# Substitutions in a nanobody designed against a PqqD family protein

The target is a PqqD family protein from Citromicrobium.

Target sequence: MGFSMVAEDAVIAREESALSSQVEDRVMIMNIDTGTYYEIDKSAARIWDMLEEPKSFGEICDTLCKAYEVERSQCGSDTSRFVEEMKDLGLLRVDS

Starting nanobody, numbered sequentially along the chain: EVQLVESGGGLVEAGGSLRLSCVASGLTDSINRMAWFRQVPGQEREFVSHITNEDGSVYYADSVKGRFTISRDNAKNAMYLQMNELKPDDTAVYYCAAFVELSARPNVRTYEVFWGQGTQVTVSS

Here is the predicted structure of the unmutated complex.
Amino acid sequence: MGFSMVAEDAVIAREESALSSQVEDRVMIMNIDTGTYYEIDKSAARIWDMLEEPKSFGEICDTLCKAYEVERSQCGSDTSRFVEEMKDLGLLRVDS
Amino acid sequence: EVQLVESGGGLVEAGGSLRLSCVASGLTDSINRMAWFRQVPGQEREFVSHITNEDGSVYYADSVKGRFTISRDNAKNAMYLQMNELKPDDTAVYYCAAFVELSARPNVRTYEVFWGQGTQVTVSS
């Protein structure tokens, strides 16, 4: 079951209900529909910052891979896990 | 449940100072951090500053850094915001907020937020 969970051309975007602000090296996100607040760590904040505009999964991975000089498969694995977590929380959407 | 009561707002001339207070009551042992937000009518609430309960770490929005100081008195369950060098742009309703952790995932912590009723700060030129 551990296949790639997100297609390369899937479009990732912030939910409109997710309002965020930078706090130190972390991001605080409020879901304005539920009033729940989330704090994401520094590594996850990098991905969140890239999503100021919608981006494909492939674009996110290419950017992270280049920026951190790590294997593309590792970037894909980490990004996919984060995207699925945030989708489950209603903070990101995935459009294929 | 946490209840928060703000005080200390008012009218002040530009360049002046105000000190806001927020007193927490109820299940205060569960509070992870306290914060100040502000809101201008028709706009979203804007983060101003926070202070964590664990180690007293503080953080400020860029727009207030150097002018505002957040502090806490644990014995009184109170939080303060000292606002110096006030500008007309600081005019807003200031809200106290308390964050209670609901869960933690590897990269995400989830909080319930309790809000005070707000206190008006008006800075005239």
């Amino acid at each position: 079951m551990g296949f790639s969970m997100v297609a390369e051309d899937a479009v990732i975007a912030r939910e409109e209900s997710a309002l965020s602000s930078q706090v130190e090296d972390r991001v605080m996100i409020m879901n304005i529909d539920t009033g729940t607040y989330y704090e994401i760590d520094k590594s996850a904040a990098r991905i969140w910052d890239m999503l100021e505009e919608p981006k494909s999964f492939g674009e996110i991975c290419d950017t992270l891979c280049k920026a951190y000089e790590v294997e593309r498969s590792q970037c894909g694995s980490d990004t996919s896990r984060f995207v699925e977590e945030m989708k489950d929380l209603g903070l990101l959407r995935v459009d294929s | 449940e946490v209840q928060l009561v703000e005080s200390g707002g008012g009218l002040v001339e530009a360049g002046g100072s105000l000190r806001l207070s927020c007193v927490a009551s109820g299940l205060t042992d569960s509070i992870n951090r306290m914060a100040w937000f502000r809101q201008v009518p028709g706009q979203e609430r804007e983060f101003v500053s926070h202070i964590t309960n664990e180690d007293g770490s503080v953080y400020y929005a860029d727009s207030v850094k150097g002018r505002f100081t957040i502090s806490r008195d644990n014995a009184k369950n109170a939080m303060y915001l000292q606002m110096n060098e006030l500008k007309p742009d600081d005019t807003a309703v200031y809200y106290c907020a308390a964050f209670v952790e609901l869960s933690a995932r590897p990269n995400v912590r989830t909080y319930e937020v309790f809000w005070g009723q707000g206190t008006q700060v008006t800075v005239s030129s």

All structures and binding outcomes described here come from computational prediction rather than measurement.

## F99L and V108D

Both substitutions fall in the binder's CDR3. F99 rests against the target's M28 and Y37, while V108 sits among target residues Y38, I40 and L89. Predicted binding is far weaker than for the starting nanobody, which remains the working design.

The variant has no reliable modelled pose. A carboxylate would be costly to bury in valine's largely nonpolar surroundings, but the paired substitutions cannot be judged separately.

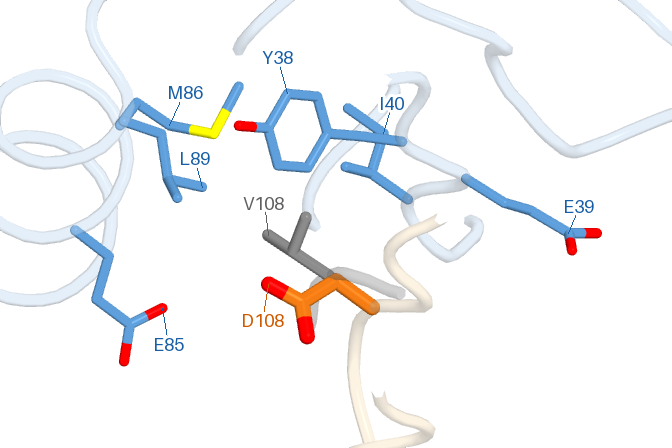
V108D near target Y38, I40 and L89, with the old side chain in gray, the new one in orange and target residues in blue. In every panel, a dashed line is a polar contact in that particular model; the text follows the consensus of the predictions, so the two can differ.

## N107Y

N107, in CDR3, touches the target's D41 and hydrogen bonds to it, including backbone to backbone. The tyrosine variant outperforms the starting nanobody in silico and becomes the working design.

Y107 keeps the backbone pairing, gives up the other D41 contacts and lies against the target's helical residues A44, R81, F82 and E85, with a backbone hydrogen bond to E85. Binder R105 also gains a salt bridge with target D88, while binder V108 loses touch with I40. The ring probably helps by covering helical surface that asparagine cannot reach.

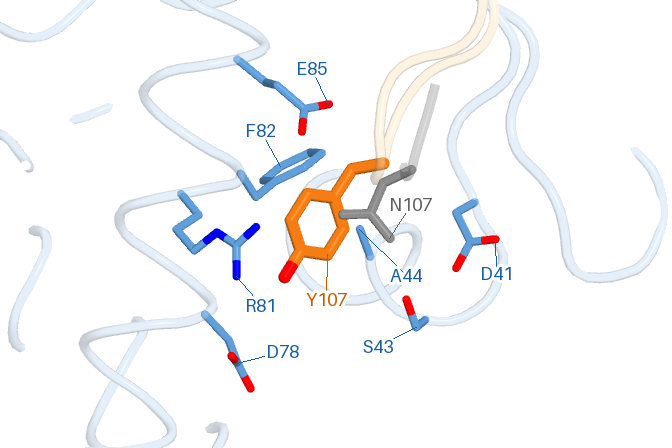
N107Y beside target D41, A44, R81, F82 and E85.

## R33Q and V108P

R33, in the binder's CDR1, forms a salt bridge with target E39. V108 now touches the target's Y38, M86 and L89, and its backbone hydrogen bonds to E85. By the score, this variant is far inferior, and neither substitution is kept.

No dependable pose emerges. Glutamine lacks the charge for a salt bridge, and proline constrains the loop and has no backbone NH to donate. Either could be responsible.

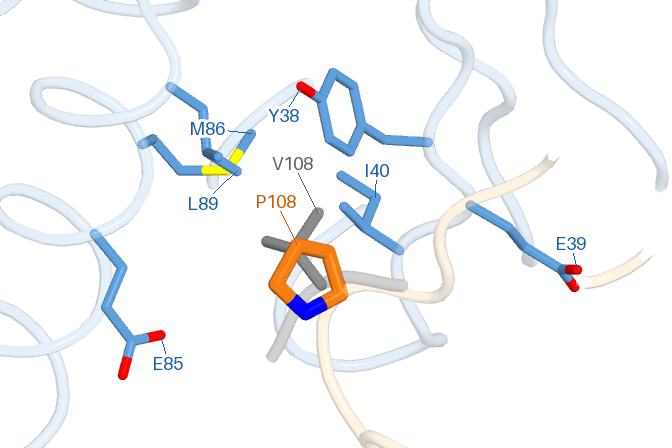
V108P near target Y38, E85, M86 and L89.

## V108L and T110W

These substitutions enlarge two CDR3 residues that lean on the target's Y38: V108, which also touches M86 and L89, and T110. The variant underperforms by a wide margin in silico, leaving the working design unchanged.

The prediction cannot place this nanobody with confidence. Crowding around Y38 is a plausible cause, though it cannot be assigned to one side chain.

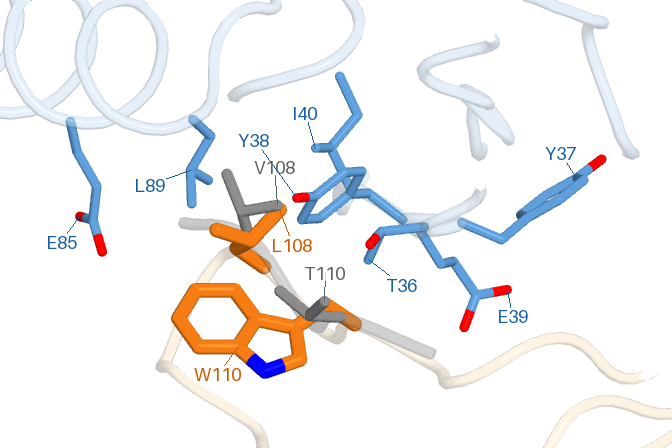
V108L and T110W around target Y37, Y38 and L89.

## R33K and V108S

Lysine replaces the arginine paired with target E39, and serine replaces the valine lying against target Y38, M86 and L89. Predicted binding is stronger, so both substitutions enter the working design.

K33 preserves the salt bridge, although it sits near the like charge of target R26. S108 gives up valine's nonpolar contacts, keeps the backbone hydrogen bond to E85 and adds one from its side chain. A small hydroxyl may suit this spot beside a glutamate, but lysine could share the credit.

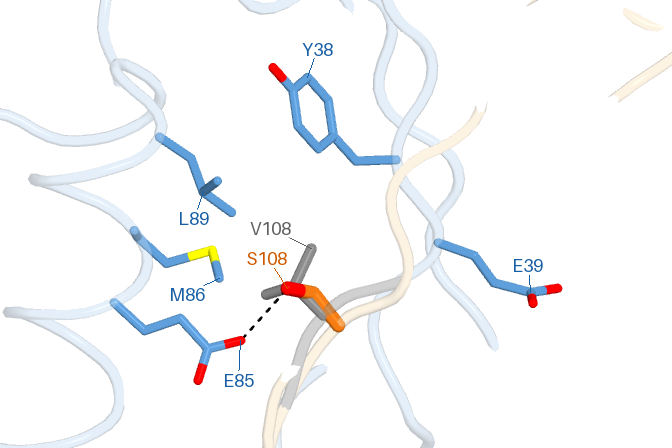
V108S near target Y38, E85, M86 and L89.

## K33Y and S108K

Binder K33 pairs with target E39 near R26, and binder S108 hydrogen bonds to target E85. With both replaced, predicted binding is much weaker, and the variant is set aside.

Its pose is too uncertain to read contacts from. Tyrosine cannot form the salt bridge, and lysine, although opposite in charge to E85, may be too long for serine's place.

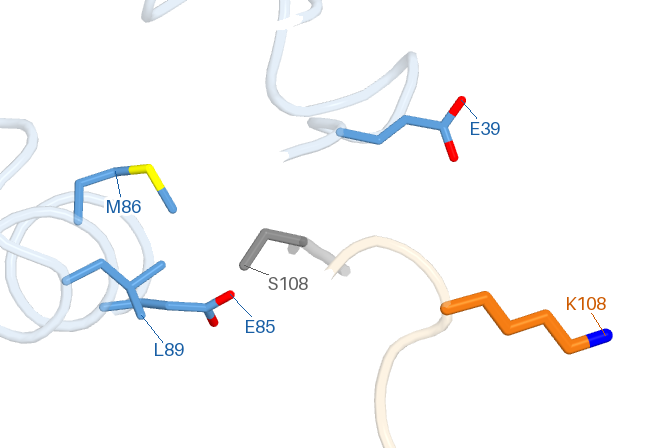
S108K near target E39, E85, M86 and L89, with the variant laid onto the earlier design's pose.

## Y111N

Y111, in CDR3, pairs its backbone with that of the target's strand residue Y37 and also rests against it. The asparagine variant is inferior by the score, so tyrosine stays.

N111 retains both interactions, and binder F47 gains a contact with target M28. The contacts do not explain the decline, although a small amide presumably covers less surface than a ring.

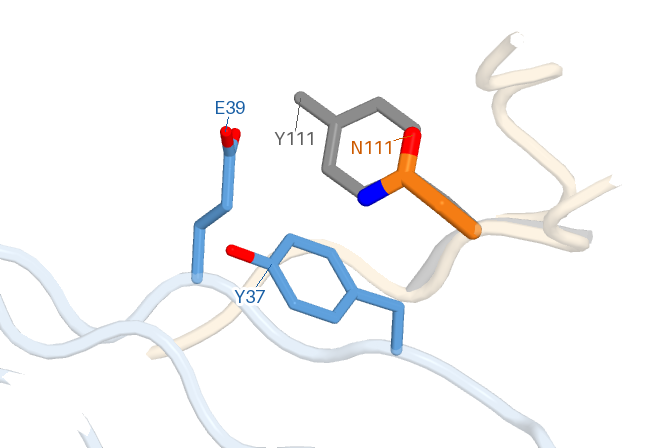
Y111N beside target Y37 and E39.

## F99W

In the working design, the binder's F99 lies against target Y37. Tryptophan here underperforms badly in silico and is not retained.

W99 touches target M28 instead. Binder Y111 gains a contact with E39, but the framework residues F37 and E44 lose theirs with target Y37 and L19, respectively. The larger ring seems to push the framework away from the target's strands.

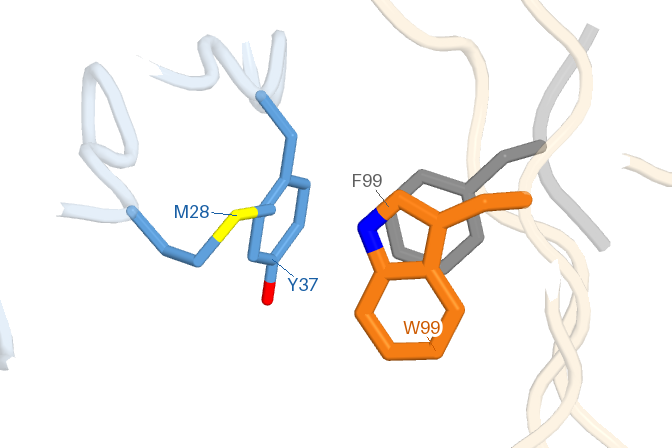
F99W near target M28 and Y37.

## K33P and Y59R

Binder K33 supplies the salt bridge to target E39. Y59, in CDR2, touches the target's V23 and E24 and hydrogen bonds to R26. This pair gives weaker predicted binding, and the working design stands.

P33 makes no lasting contact with the target. R59 still touches V23 and E24 but brings a positive charge close to R26. The lost salt bridge and the new repulsion may both contribute.

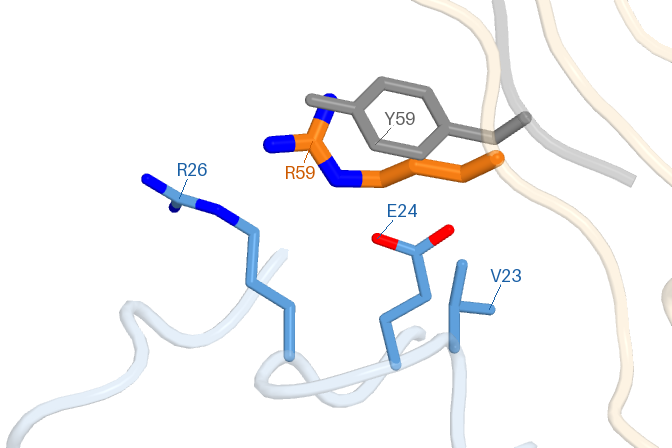
Y59R near target V23, E24 and R26.

## R105Y

The CDR3 residue R105 lies against target E85 and forms a salt bridge with D88. By the score, tyrosine is inferior, and arginine is kept.

Y105 touches target E85 and L89, and binder H50 picks up a contact with M28. The added packing apparently does not repay the loss of a charge partner on this acidic stretch of helix.

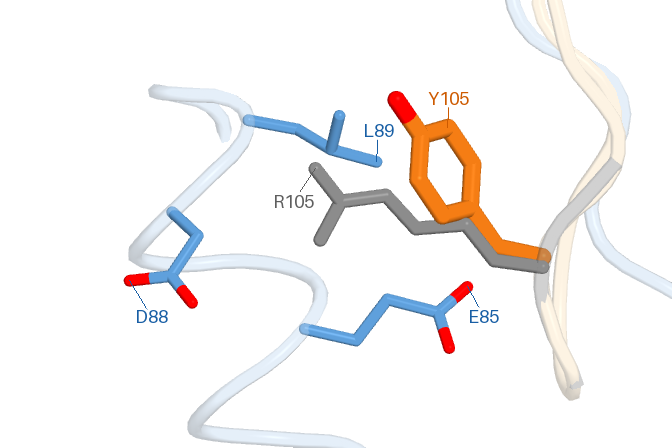
R105Y beside target E85, D88 and L89.

## Y59D and S108F

Binder Y59 contacts target V23, E24 and R26, while S108 hydrogen bonds to target E85. Predicted binding is far weaker for this variant, and both substitutions are dropped.

D59 still touches V23 but places a negative charge near E24. F108 presses against I40 and E85 without serine's hydrogen bonds. Binder H50 gains a contact with M28, but R105 loses its hold on E85 and D88, and Y107 its backbone bond to E85. Charge repulsion and a loop displaced by the bulky ring are both plausible causes.

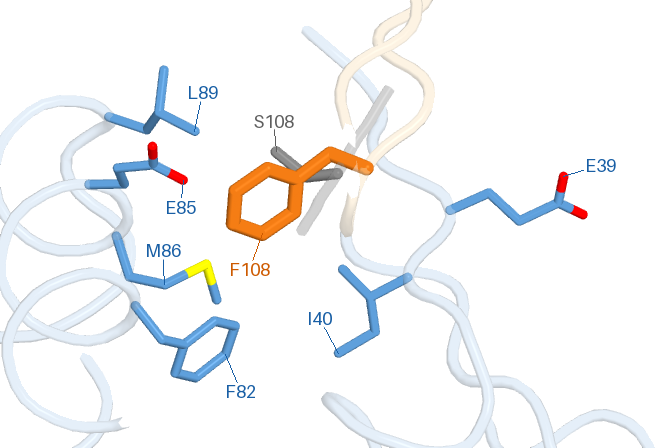
S108F near target I40, F82, E85 and L89.

## Y59V and F99L

Two aromatic binder residues become smaller and aliphatic: Y59, which contacts target V23, E24 and R26, and F99, which rests on target Y37. The variant is superior by the score and becomes the working design.

V59 touches only V23, and L99 keeps the Y37 contact. The binder's framework residues F37 and W115 now both reach target M30, suggesting that smaller side chains let the surfaces settle closer. Neither substitution is isolated here, but the tolerance of leucine points to V108D as the likelier problem in the first variant.

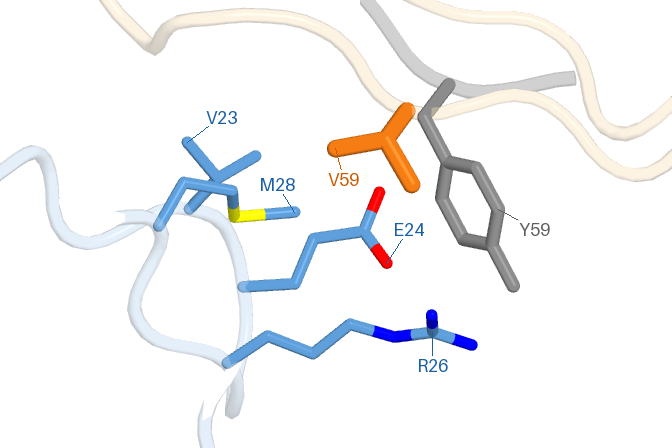
Y59V near target V23, E24 and R26.

## Y107H

The binder's Y107 covers target A44, R81, F82 and E85, with backbone hydrogen bonds to D41 and E85. Histidine underperforms in silico, so tyrosine remains.

H107 keeps the backbone bonds and the A44 contact, and it now touches D41 and forms a further hydrogen bond to it. It no longer lies against R81, F82 or E85. As with asparagine, a polar contact to D41 seems worth less than broad coverage of the helices.

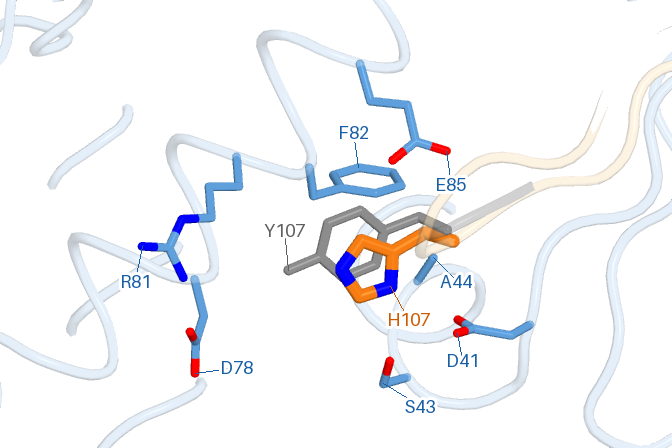
Y107H near target D41, A44, R81, F82 and E85.

## S57K and Y107H

S57, in CDR2, has no persistent target contact, whereas Y107 spans the target's helical patch from A44 to E85. Predicted binding is weaker, and neither substitution is carried forward.

K57 also fails to engage the target. H107 bonds to D41 and touches A44 and E85, but misses R81 and F82. Histidine alone could account for the outcome.

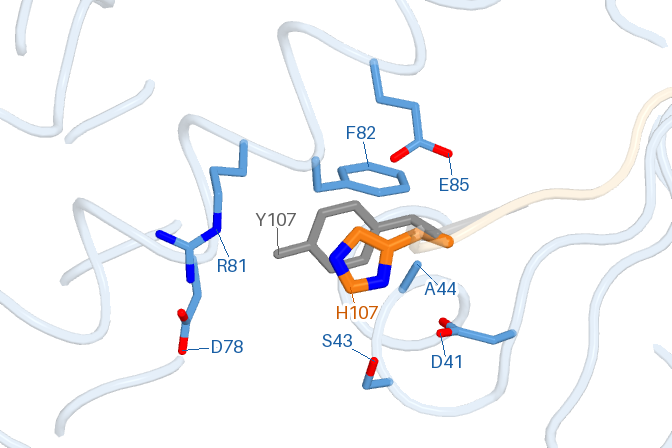
Y107H, from the variant with S57K, near target D41, A44 and E85.

## S108I

Binder S108 hydrogen bonds to target E85 through both backbone and side chain. The isoleucine variant is inferior by the score, and serine is retained.

I108 nestles against target Y38, F82, M86 and L89 but loses the bonds to E85. Binder R105 also parts from D88 and L89, and Y107 from R81. This single substitution suggests that filling the nonpolar patch is worth less than anchoring the loop on E85.

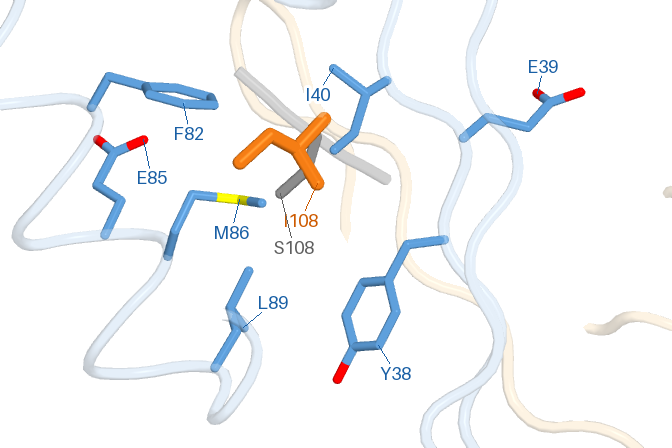
S108I among target Y38, F82, E85, M86 and L89.

## N32D and Y107H

The binder's N32, in CDR1, makes no regular contact with the target, while Y107 rests on target A44, R81, F82 and E85. Together these substitutions underperform in silico, and the working design is unchanged.

D32 finds no partner either. H107 bonds to D41 and reaches A44, F82 and E85, though not R81, and binder F47 gains a contact with target Y37. Even this fuller coverage by histidine appears to fall short of tyrosine's.

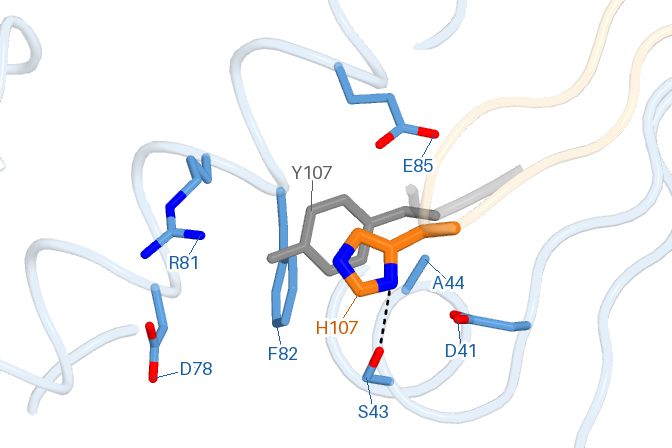
Y107H, from the variant with N32D, near target D41, A44, F82 and E85.

## V59Y and Y107H

Binder V59, which touches target V23, reverts to tyrosine, and histidine replaces Y107 on the target's helices. Weaker predicted binding leaves the working design in place.

Y59 touches only V23, as valine does, while binder F47 and H50 gain contacts with target S21 and M28, respectively. H107 again favors D41 and A44 over R81, F82 and E85. Because histidine underperforms by itself, the effect of the reversion remains unresolved.

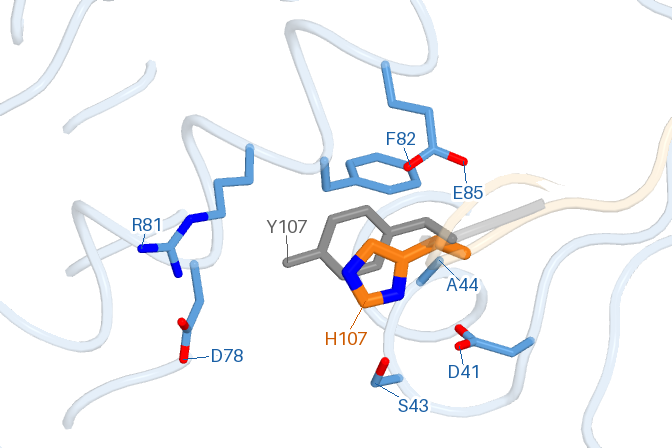
Y107H, from the variant with V59Y, near target D41, A44, R81 and F82.

## The final design

The best design overall carries R33K, Y59V, F99L, N107Y and V108S. Its interface is modelled with confidence, and its predicted binding is far stronger than that of the starting nanobody.

Final sequence: EVQLVESGGGLVEAGGSLRLSCVASGLTDSINKMAWFRQVPGQEREFVSHITNEDGSVVYADSVKGRFTISRDNAKNAMYLQMNELKPDDTAVYYCAALVELSARPYSRTYEVFWGQGTQVTVSS

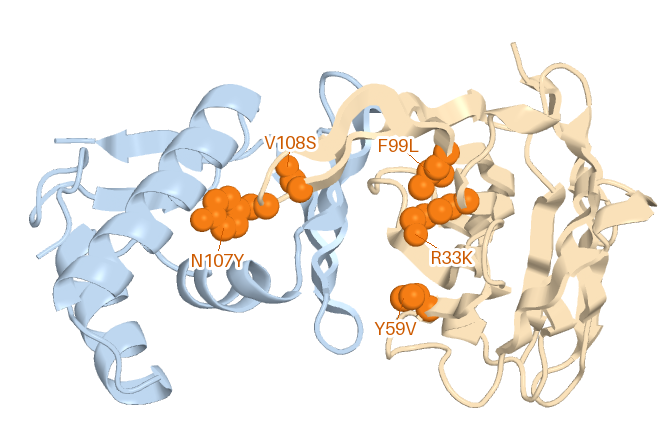
The whole final complex, with the target in pale blue, the binder in pale orange and the side chains that differ from the start as orange spheres.

## What the target wants from a binder

The predictions favor a CDR3 that pairs its backbone with the target, joining binder positions 107, 109 and 111 to target D41, E39 and Y37. Against the helices, they favor tyrosine at 107 to cover A44, R81, F82 and E85, a small hydrogen bonding serine at 108 for E85, and arginine at 105 for D88.

On the target's strands, the favored designs keep a positive residue at binder position 33 opposite E39 and tyrosine at 111 against Y37. Modest hydrophobic side chains work together at 59 and 99, meeting target V23 and Y37, while framework F37 and W115 reach M30.

The predictions argue against tryptophan at 99, histidine at 107, asparagine at 111, tyrosine at 105 and isoleucine at 108. On the less certain evidence of paired substitutions, they also disfavor bulk, charge or proline at 108, tryptophan at 110, loss of the charge at 33, and either charge at 59, where target E24 and R26 both lie close.